A nanobody against a cupin 2 barrel domain protein

The starting design is a 115-residue nanobody (VHH) that meets its target, a cupin 2 barrel domain protein, with its CDR2 and CDR3 loops and part of its framework.

Target sequence: MSYTKANYEDVDAVGGGLHFLRDELDCVELGFSVLEADPDWSGKPHDHAEQGHEEVYYLVSGEATLVVEDKELDLEPGDAVRVSPEDTRELRNGPEESTFVIAGAP

Starting design: QVQLQESGGGLVQAGGSLRLSCAASGSPISLYIVTWYRQAPGKQREWVATMWEDGSTEYASSVEGRFTLSRDNAKNTVYLQMNSLKPEDTAVYYCNLTLDFRRYWGQGTQVTVSS

Predicted starting complex, target first:
């Protein structure tokens, strides 16, 4: 089979809004997730230093702030942020629902 | 590869309590995001609660204040303490472990709350 199709709305979310698509898409090299963040939702500060994942956060709709180490990055739709595995990141959603795509590798 | 087993389900009267267990083997449970879901007959599976890697927890509004997650690393187990149970809590409860964008599911444990 040369392709796999999935819809994130058919995937059971983690934490109410985070949809992991890696398994549904049978990805080997990529992580791919869709986050629907509720108004005023905040993620937890974390890094991927042990895992070695480079990640990109792409804002599809809404507005949010991504805090990388101590730098606050205000995001609007269309913004993309690459985060190195060792850097601590924390996502802080704004006053309305937001949708992110989050991709990572390896 | 991590494997997991849910347990602790059963029949209980409304207002009662149950403690569900999600026991992992093959990998330390503390490395994983641990999430409980439930599915009533004919319904979509719904999110119940999540314990993040740092031990912080989040709950669905329908269970907040009644359900509590805890983790015992020595037993490699996460618990879902369910208090003040209601008939609408009746469902099969599933534990899910998530690491590196991958998810691992148990087979589920039935909880039945009689009125």
């Amino acid at each position: 089979m040369s392709y796999t199709k999935a819809n994130y709305e058919d995937v059971d979310a983690v934490g109410g809004g985070l949809h992991f698509l890696r398994d549904e898409l049978d990805c080997v090299e990529l992580g791919f997730s869709v986050l629907e963040a509720d108004p005023d939702w905040s993620g937890k500060p974390h890094d991927h230093a042990e895992q070695g994942h480079e990640e990109v956060y792409y804002l599809v709709s809404g507005e949010a702030t991504l805090v990388v180490e101590d730098k606050e990055l205000d995001l609007e739709p269309g913004d993309a942020v690459r985060v190195s595995p060792e850097d601590t990141r924390e996502l802080r959603n704004g006053p309305e629902e937001s949708t992110f795509v989050i991709a990572g590798a390896p | 590869q991590v494997q997991l087993q849910e347990s602790g389900g059963g029949l209980v009267q409304a207002g009662g309590s149950l403690r569900l267990s999600c026991a992992a083997s093959g990998s330390p449970i503390s490395l994983y995001i641990v999430t409980w879901y439930r599915q009533a007959p004919g319904k979509q599976r719904e999110w119940v609660a999540t314990m993040w890697e740092d031990g912080s927890t989040e709950y669905a509004s329908s269970v907040e204040g009644r359900f509590t997650l805890s983790r015992d690393n020595a037993k490699n187990t996460v618990y879902l303490q369910m208090n003040s149970l209601k008939p609408e809590d009746t469902a099969v409860y599933y534990c899910n472990l998530t690491l590196d964008f991958r998810r691992y599911w148990g087979q589920g444990t039935q909880v039945t709350v009689s009125s």

Residues are numbered sequentially along each chain, not by an antibody scheme. Every structure and every change in binding described here comes from computation rather than measurement.

The binder's framework residues Tyr37, Arg45, Trp47 and Trp105 line a target loop running from Asp12 to Gly16, with Arg45 forming a salt bridge to Asp12. CDR2 reaches the target's Val14, Gly15, Leu18, Trp41 and Lys44. CDR3 lies across the target's Phe20, Arg22 and Asp23 and extends toward its His53. Each mutant is made from, and compared with, the incumbent, the best design so far.

1. The binder's Phe101 nestles among the target's Phe20, Arg22, Gly31, His53 and Gly104, while Arg102 forms a salt bridge with target Asp23 and lies against the like-charged Arg22. How does a mutant with p.Phe101Tyr and p.Arg102Trp compare with the incumbent in affinity?

It is predicted to fall far short, and no reliable pose emerges. Burying a hydroxyl or losing the salt bridge could be costly, but the two effects cannot be separated.

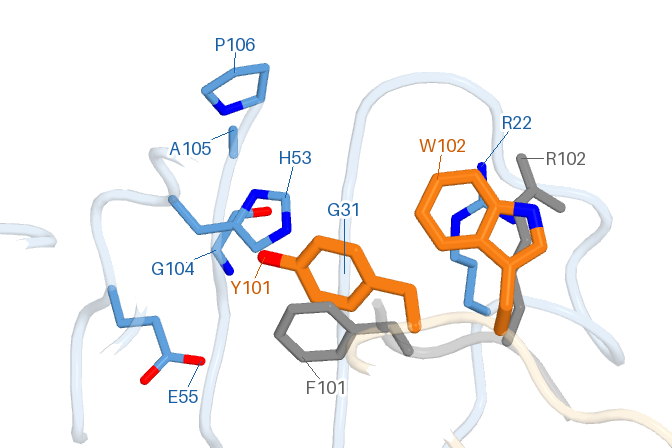
The swaps p.Phe101Tyr and p.Arg102Trp near target Arg22, Gly31 and His53, with old side chains gray, new ones orange and target residues blue. These views use one predicted model apiece and draw its polar contacts as dashes; a bond that most other predictions lack is treated as absent in the text.

2. The binder's Asp100 touches target Gln51, hydrogen-bonds to target His53 and, through its backbone, bonds to target Arg22. Beside it, Phe101 occupies the pocket by target Gly31. How do p.Asp100Ala and p.Phe101Leu change binding?

They erode predicted binding severely, leaving the placement uncertain. Alanine's side chain cannot hydrogen-bond and leucine offers less surface than phenylalanine, so either may contribute.

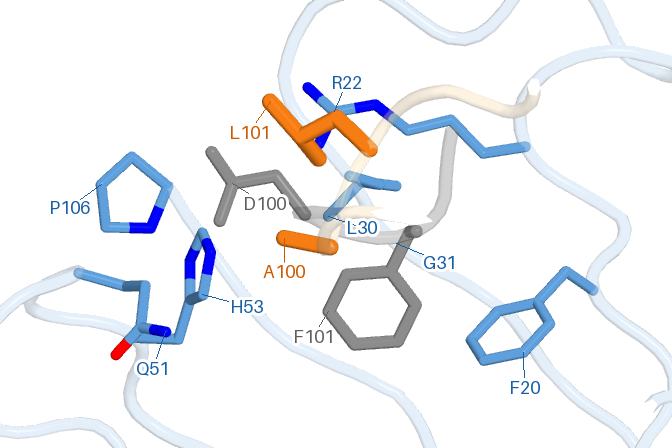
The swaps p.Asp100Ala and p.Phe101Leu, laid onto the earlier design's pose, near target Phe20, Arg22 and His53.

3. In CDR2, Thr50 hydrogen-bonds to the backbone of target Gly15, and in CDR3, Arg102 pairs with target Asp23. How do p.Thr50Met and p.Arg102Lys alter recognition of the target?

Predicted recognition worsens sharply, and the pose is in doubt. Methionine lacks threonine's hydroxyl, while lysine keeps arginine's charge without its flat, hydrogen-bonding tip. Which matters more is unresolved.

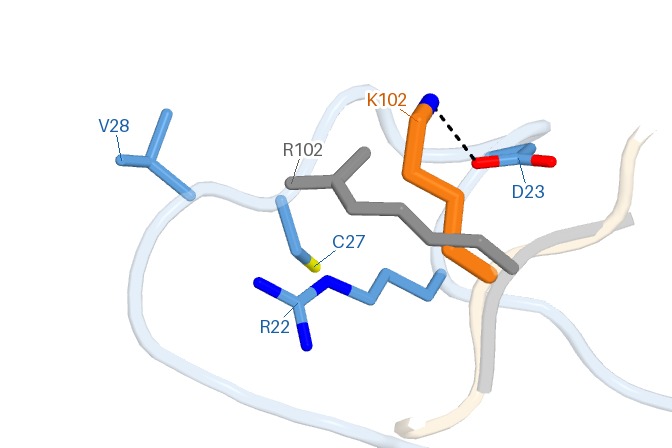
The swap p.Arg102Lys near target Arg22, Asp23 and Cys27.

4. The binder's Arg103 hydrogen-bonds to the backbone of target Asp12, rests on target Phe20 and uses its own backbone to bond with target Asp23. How does p.Arg103Phe compare with the incumbent?

Its predicted affinity falls short. The ring keeps the Phe20 and Asp23 contacts and adds target Val14, but the bond to Asp12 disappears, as does the one from the binder's Tyr37. The extra nonpolar contact apparently cannot repay that loss.

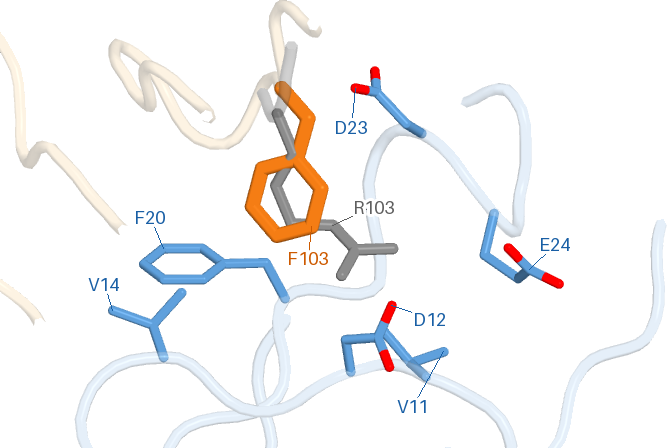
The swap p.Arg103Phe near target Asp12, Val14 and Phe20.

5. Thr35 in CDR1 only grazes the target's Ala13 and Val14, whereas Asp100 bonds to its Arg22 and His53. What do p.Thr35Ser and p.Asp100Ile do to binding?

They erode it in the prediction, which yields no dependable pose. Isoleucine's inability to hydrogen-bond with His53 is a plausible cause, though the serine may share responsibility.

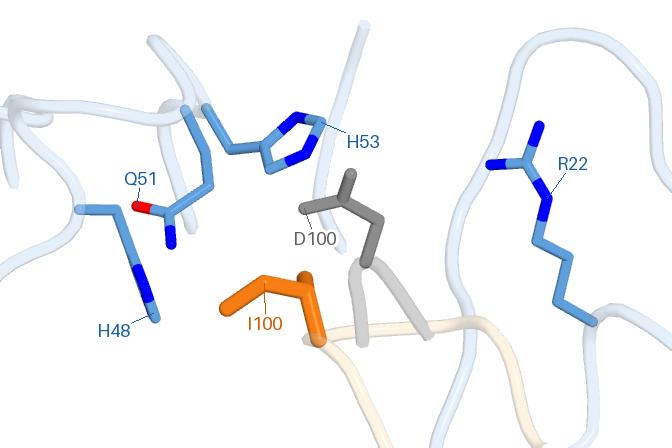
The swap p.Asp100Ile near target Arg22, Gln51 and His53.

6. The binder's Ser56 lies against target Lys44, and its Asp100 against target Gln51 and His53. How do p.Ser56Leu and p.Asp100Gln affect recognition?

Recognition is expected to worsen, and the mutant cannot be placed with confidence. Glutamine is polar but uncharged, which hints that an acid suits this spot near target Arg22. The bulkier leucine could also be the problem.

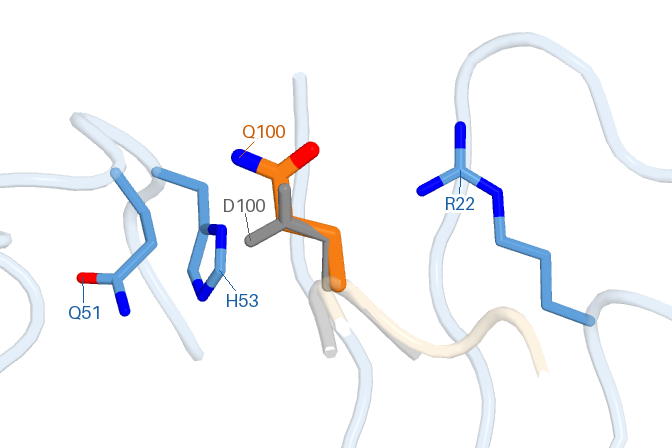
The swap p.Asp100Gln near target Arg22, Gln51 and His53.

7. Arg103 of the binder spans the target's Asp12, Phe20 and Asp23. Where does p.Arg103Ile stand against the incumbent?

It falls short in computed affinity. Isoleucine retains the Phe20 contact and the backbone bond to Asp23, but both this position and the binder's Tyr37 lose their bonds to the Asp12 backbone. The shared pattern with phenylalanine suggests that reaching Asp12 with a hydrogen-bond donor matters.

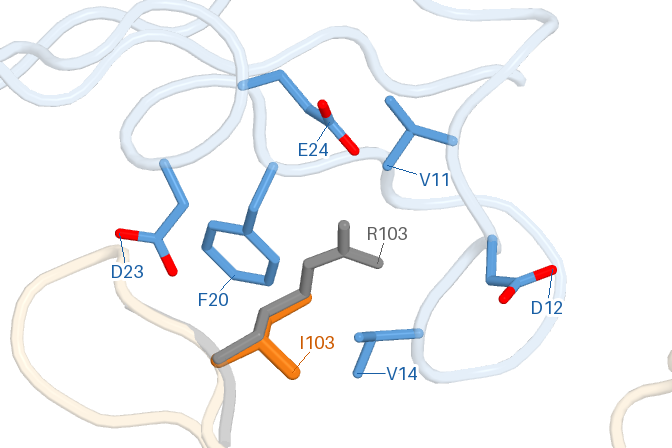
The swap p.Arg103Ile near target Asp12, Phe20 and Asp23.

8. Leu31 and Val34, both in CDR1, make no lasting contact with the target. How do p.Leu31Gly and p.Val34Met change binding?

They boost predicted binding, and this mutant becomes the incumbent, carrying both swaps forward. Neither new residue engages the target, but the binder's Arg102 gains a hydrogen bond to the backbone of target Cys27. A shift in how CDR1 supports CDR3 might be responsible, though the contacts show neither the mechanism nor which swap helps.

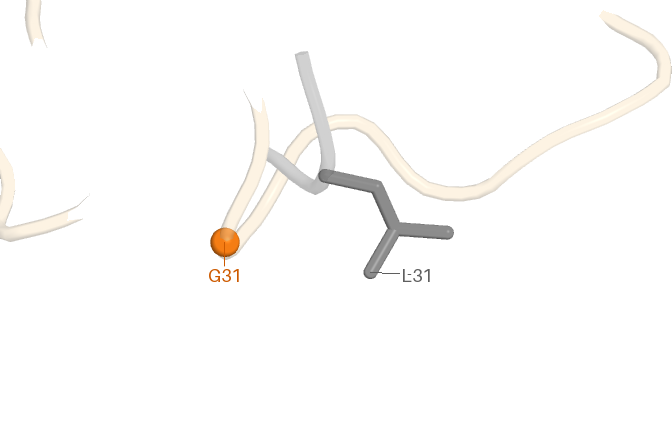
The swap p.Leu31Gly, with no target residue close enough to be drawn.

9. Glu58 in CDR2 hydrogen-bonds to target Trp41. How does p.Glu58Met alter recognition?

Modelled recognition worsens. Methionine merely brushes the target's Gly15 and Trp41, although the binder's Thr50 picks up contact with target Val14. A carboxylate is a good acceptor for tryptophan's ring NH, and a similarly long nonpolar chain seems a poor substitute.

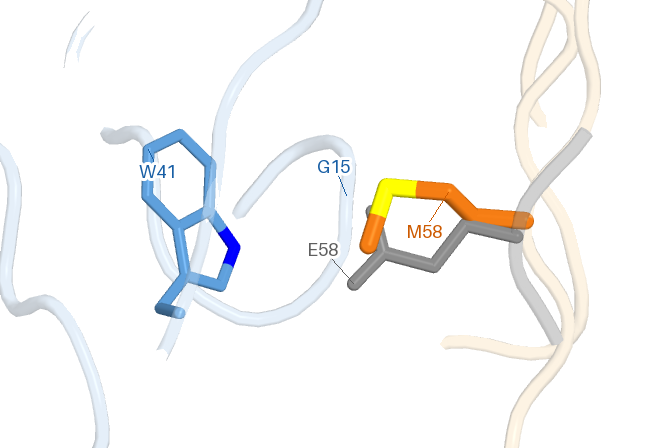
The swap p.Glu58Met near target Gly15 and Trp41.

10. Phe101 sits in the pocket by target Gly31, and Arg102 now engages the target's Arg22, Asp23 and Cys27. How does a mutant with p.Phe101Glu and p.Arg102His compare in affinity?

It is predicted to match the incumbent closely and does not replace it. Glu101 gives up target His53 and Gly104 but hydrogen-bonds to the backbone of target Phe32. His102 loses Cys27 and trades the Asp23 salt bridge for a hydrogen bond. Target Phe20 gains contact with the binder's Ile33 and loses it with Arg103. New polar bonds, and less positive charge beside target Arg22, may offset the losses.

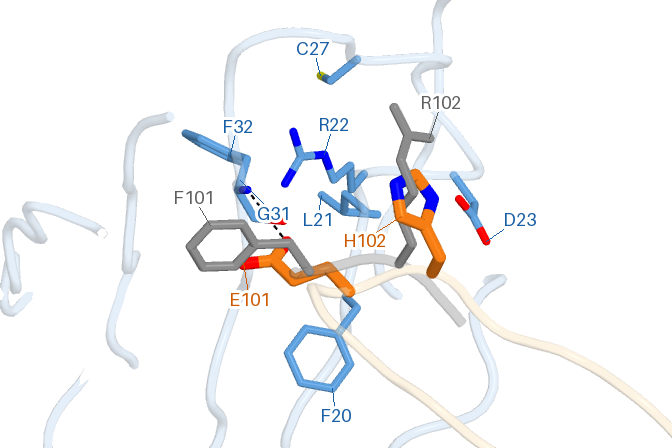
The swaps p.Phe101Glu and p.Arg102His near target Arg22, Asp23 and Phe32.

11. Glu53 in CDR2 makes only glancing contact with target His46. What does p.Glu53Gly do to binding?

It erodes computed binding. Glycine has no persistent contact with the target, but so small a loss hardly explains the result. Added flexibility next to the binder's Trp52 is one possibility.

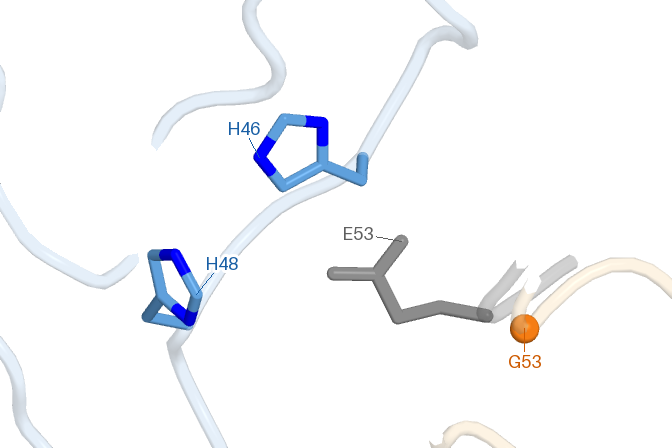
The swap p.Glu53Gly near target His46 and His48.

12. The binder's Phe101 touches the target's Phe20, Arg22, Gly31, His53 and Gly104. How does p.Phe101Trp alter recognition?

Predicted recognition improves, and the swap joins the incumbent. Tryptophan keeps those contacts, extends to the target's Leu30, Ala105 and Pro106, and hydrogen-bonds to its Glu55. The larger ring probably fills spare room while its NH satisfies an acid in the pocket.

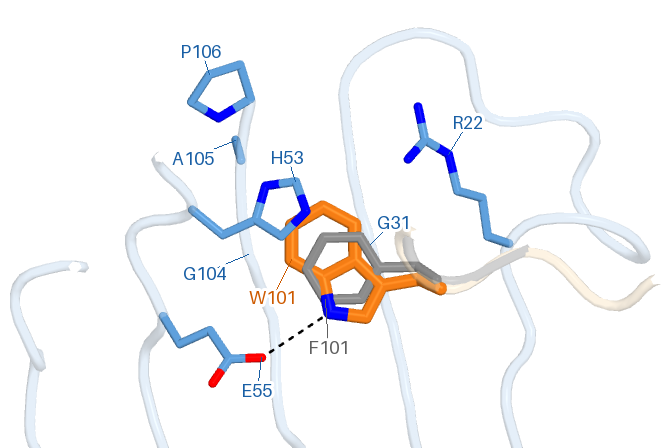
The swap p.Phe101Trp near target Gly31, Glu55 and Pro106.

13. Next to the new Trp101, Asp100 still bonds to the target's Arg22 and His53. How does p.Asp100Trp compare with the incumbent?

Its predicted affinity falls far short. Trp100 drops both bonds, touches the target's Gly31, His48, His53, Gly104, Ala105 and Pro106, and bonds to its Glu55. Trp101 gains target Ala103 but loses Leu30 and His53, and the binder's Tyr37 no longer rests on target Ala13. The two rings seem to compete for one pocket.

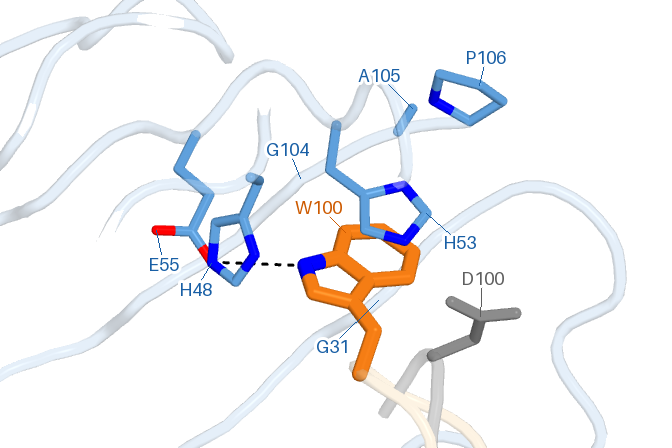
The swap p.Asp100Trp near target His53, Glu55 and Pro106.

14. Pro28 in CDR1 has no regular partner on the target. How does p.Pro28Ala change binding?

It leaves predicted binding about as is, and the incumbent stays. Alanine also remains clear of the target, so proline's rigidity appears unimportant here.

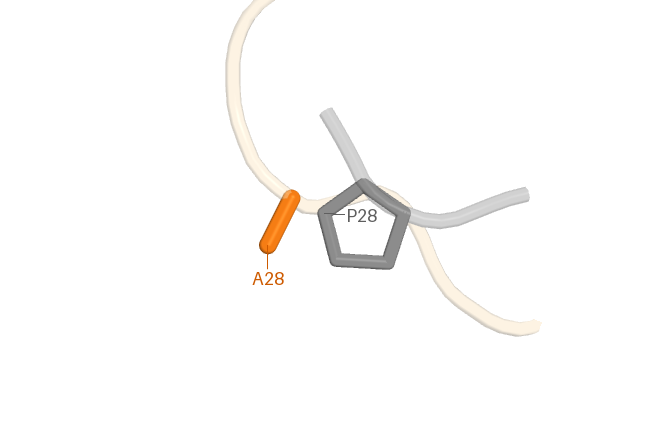
The swap p.Pro28Ala, with no target residue near enough to appear.

15. Like Pro28, the binder's Tyr32 makes no sustained contact with the target. How do p.Pro28Ala and p.Tyr32Phe together affect recognition?

Modelled recognition is essentially unchanged, and neither swap is kept. Both new residues stay off the interface. Since the alanine alone is neutral, the tyrosine hydroxyl probably contributes little.

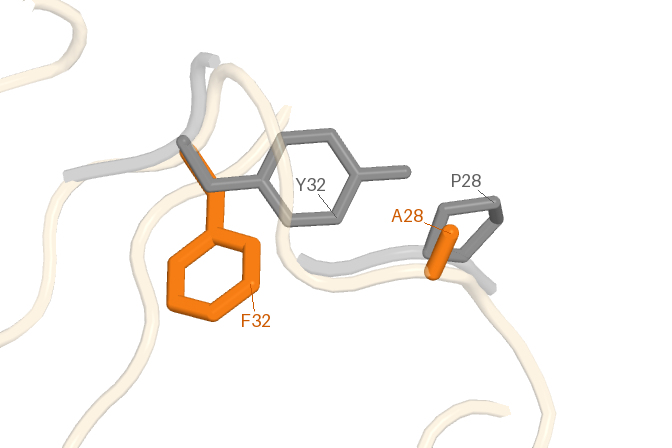
The swaps p.Pro28Ala and p.Tyr32Phe, with no target residue within drawing range.

16. Thr98 in CDR3 leans on target Phe20, while Pro28 lies outside the interface. How does a mutant with p.Pro28Ala and p.Thr98Val compare in affinity?

The prediction closely matches the incumbent, which is retained. Ala28 stays clear and Val98 keeps the Phe20 contact, though Trp101 slips away from target Leu30. Valine resembles threonine in outline, so shape likely counts for more than the hydroxyl.

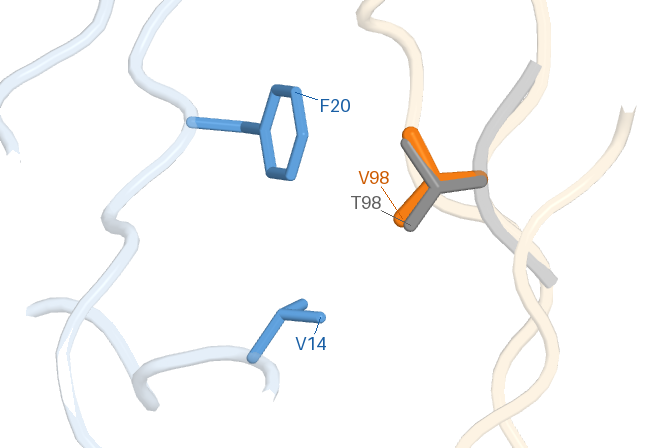
The swap p.Thr98Val near target Val14 and Phe20.

17. The binder's Arg103 still links the target's Asp12 backbone with its Phe20 and Asp23. What does p.Arg103His do to binding?

It erodes expected binding. Histidine preserves the Phe20 and Asp23 contacts but not the bond to Asp12. Although it can donate a hydrogen bond, it is probably too short to make this one.

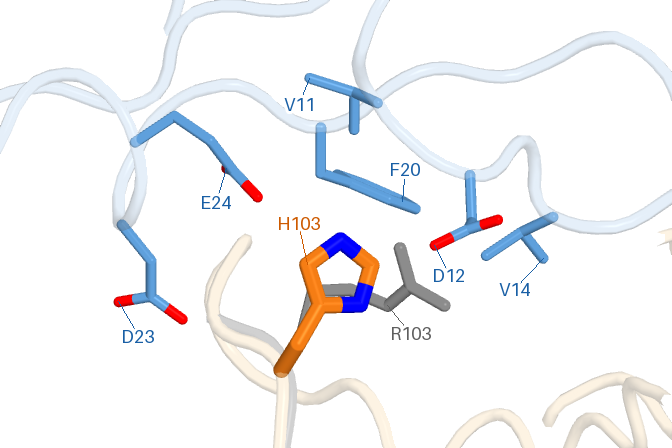
The swap p.Arg103His near target Asp12, Phe20 and Asp23.

18. Asp100 bonds to target His53 and, by its backbone, to target Arg22. How does p.Asp100Val alter recognition?

Predicted recognition worsens greatly. Valine touches the target's His48, Gln51 and His53 but makes neither bond, and Trp101 loses target Leu30, Pro106 and its bond to Glu55. This suggests that the polar anchor at position 100 also helps seat its neighbor.

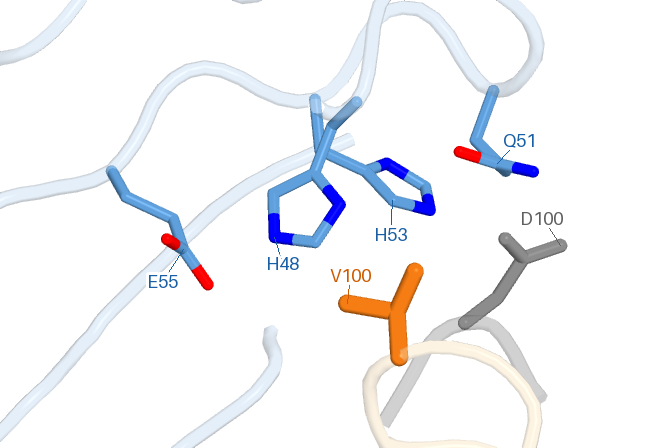
The swap p.Asp100Val, with the old binder laid onto the new pose, near target Gln51, His53 and Glu55.

19. Asp100 holds the target's Arg22 and His53, and Arg103 its Asp12, Phe20 and Asp23. How does a mutant with p.Asp100Glu and p.Arg103Tyr compare with the incumbent?

It matches closely in predicted affinity and is not adopted. Glu100 keeps both of aspartate's bonds. Tyr103 lies along the target's Val11, Asp12, Val14 and Phe20, bonds to the backbones of Asp12 and Phe20, and retains the Asp23 link. Both swaps seem to preserve the useful chemistry, though neither is tested alone.

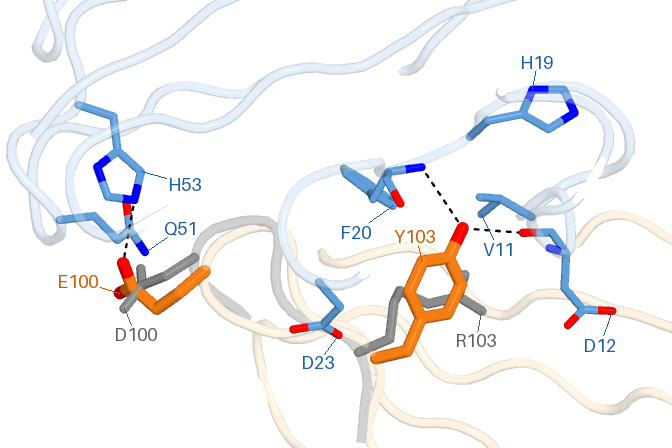
The swaps p.Asp100Glu and p.Arg103Tyr near target Asp12, Phe20 and His53.

The best design overall is mutant 12, which carries p.Leu31Gly, p.Val34Met and p.Phe101Trp. It is predicted to bind far better than the starting design, and its interface is modelled with confidence.

Final design: QVQLQESGGGLVQAGGSLRLSCAASGSPISGYIMTWYRQAPGKQREWVATMWEDGSTEYASSVEGRFTLSRDNAKNTVYLQMNSLKPEDTAVYYCNLTLDWRRYWGQGTQVTVSS

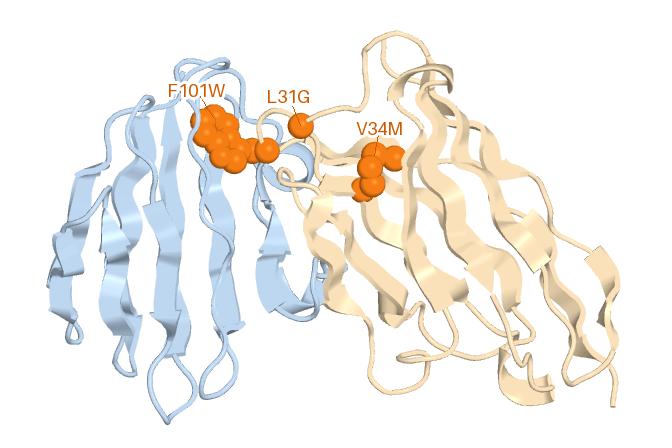
The whole final complex, with the target pale blue, the binder pale orange and side chains that differ from the start as orange spheres.

For this target, the predictions favor an interface built around CDR3. At binder position 101 they prefer tryptophan, which fills the pocket by target Gly31 and bonds to Glu55. Position 100 favors an acid that bonds to target His53. Position 103 favors a long hydrogen-bond donor that reaches the Asp12 backbone: arginine, or tyrosine when paired with Glu100. Arg102 engages target Asp23 and Cys27, with histidine tolerated alongside Glu101.

Elsewhere, the predictions favor Glu58 opposite target Trp41 and the Gly31 and Met34 pair in the binder's CDR1. The framework contacts with the target's Asp12 loop persist in the final design but are never varied directly, while binder positions 28, 32 and 98 accept the modest swaps tried. The choices to avoid are nonpolar residues at 100, especially a second tryptophan, side chains at 103 that cannot bond to Asp12, methionine at 58 and glycine at 53.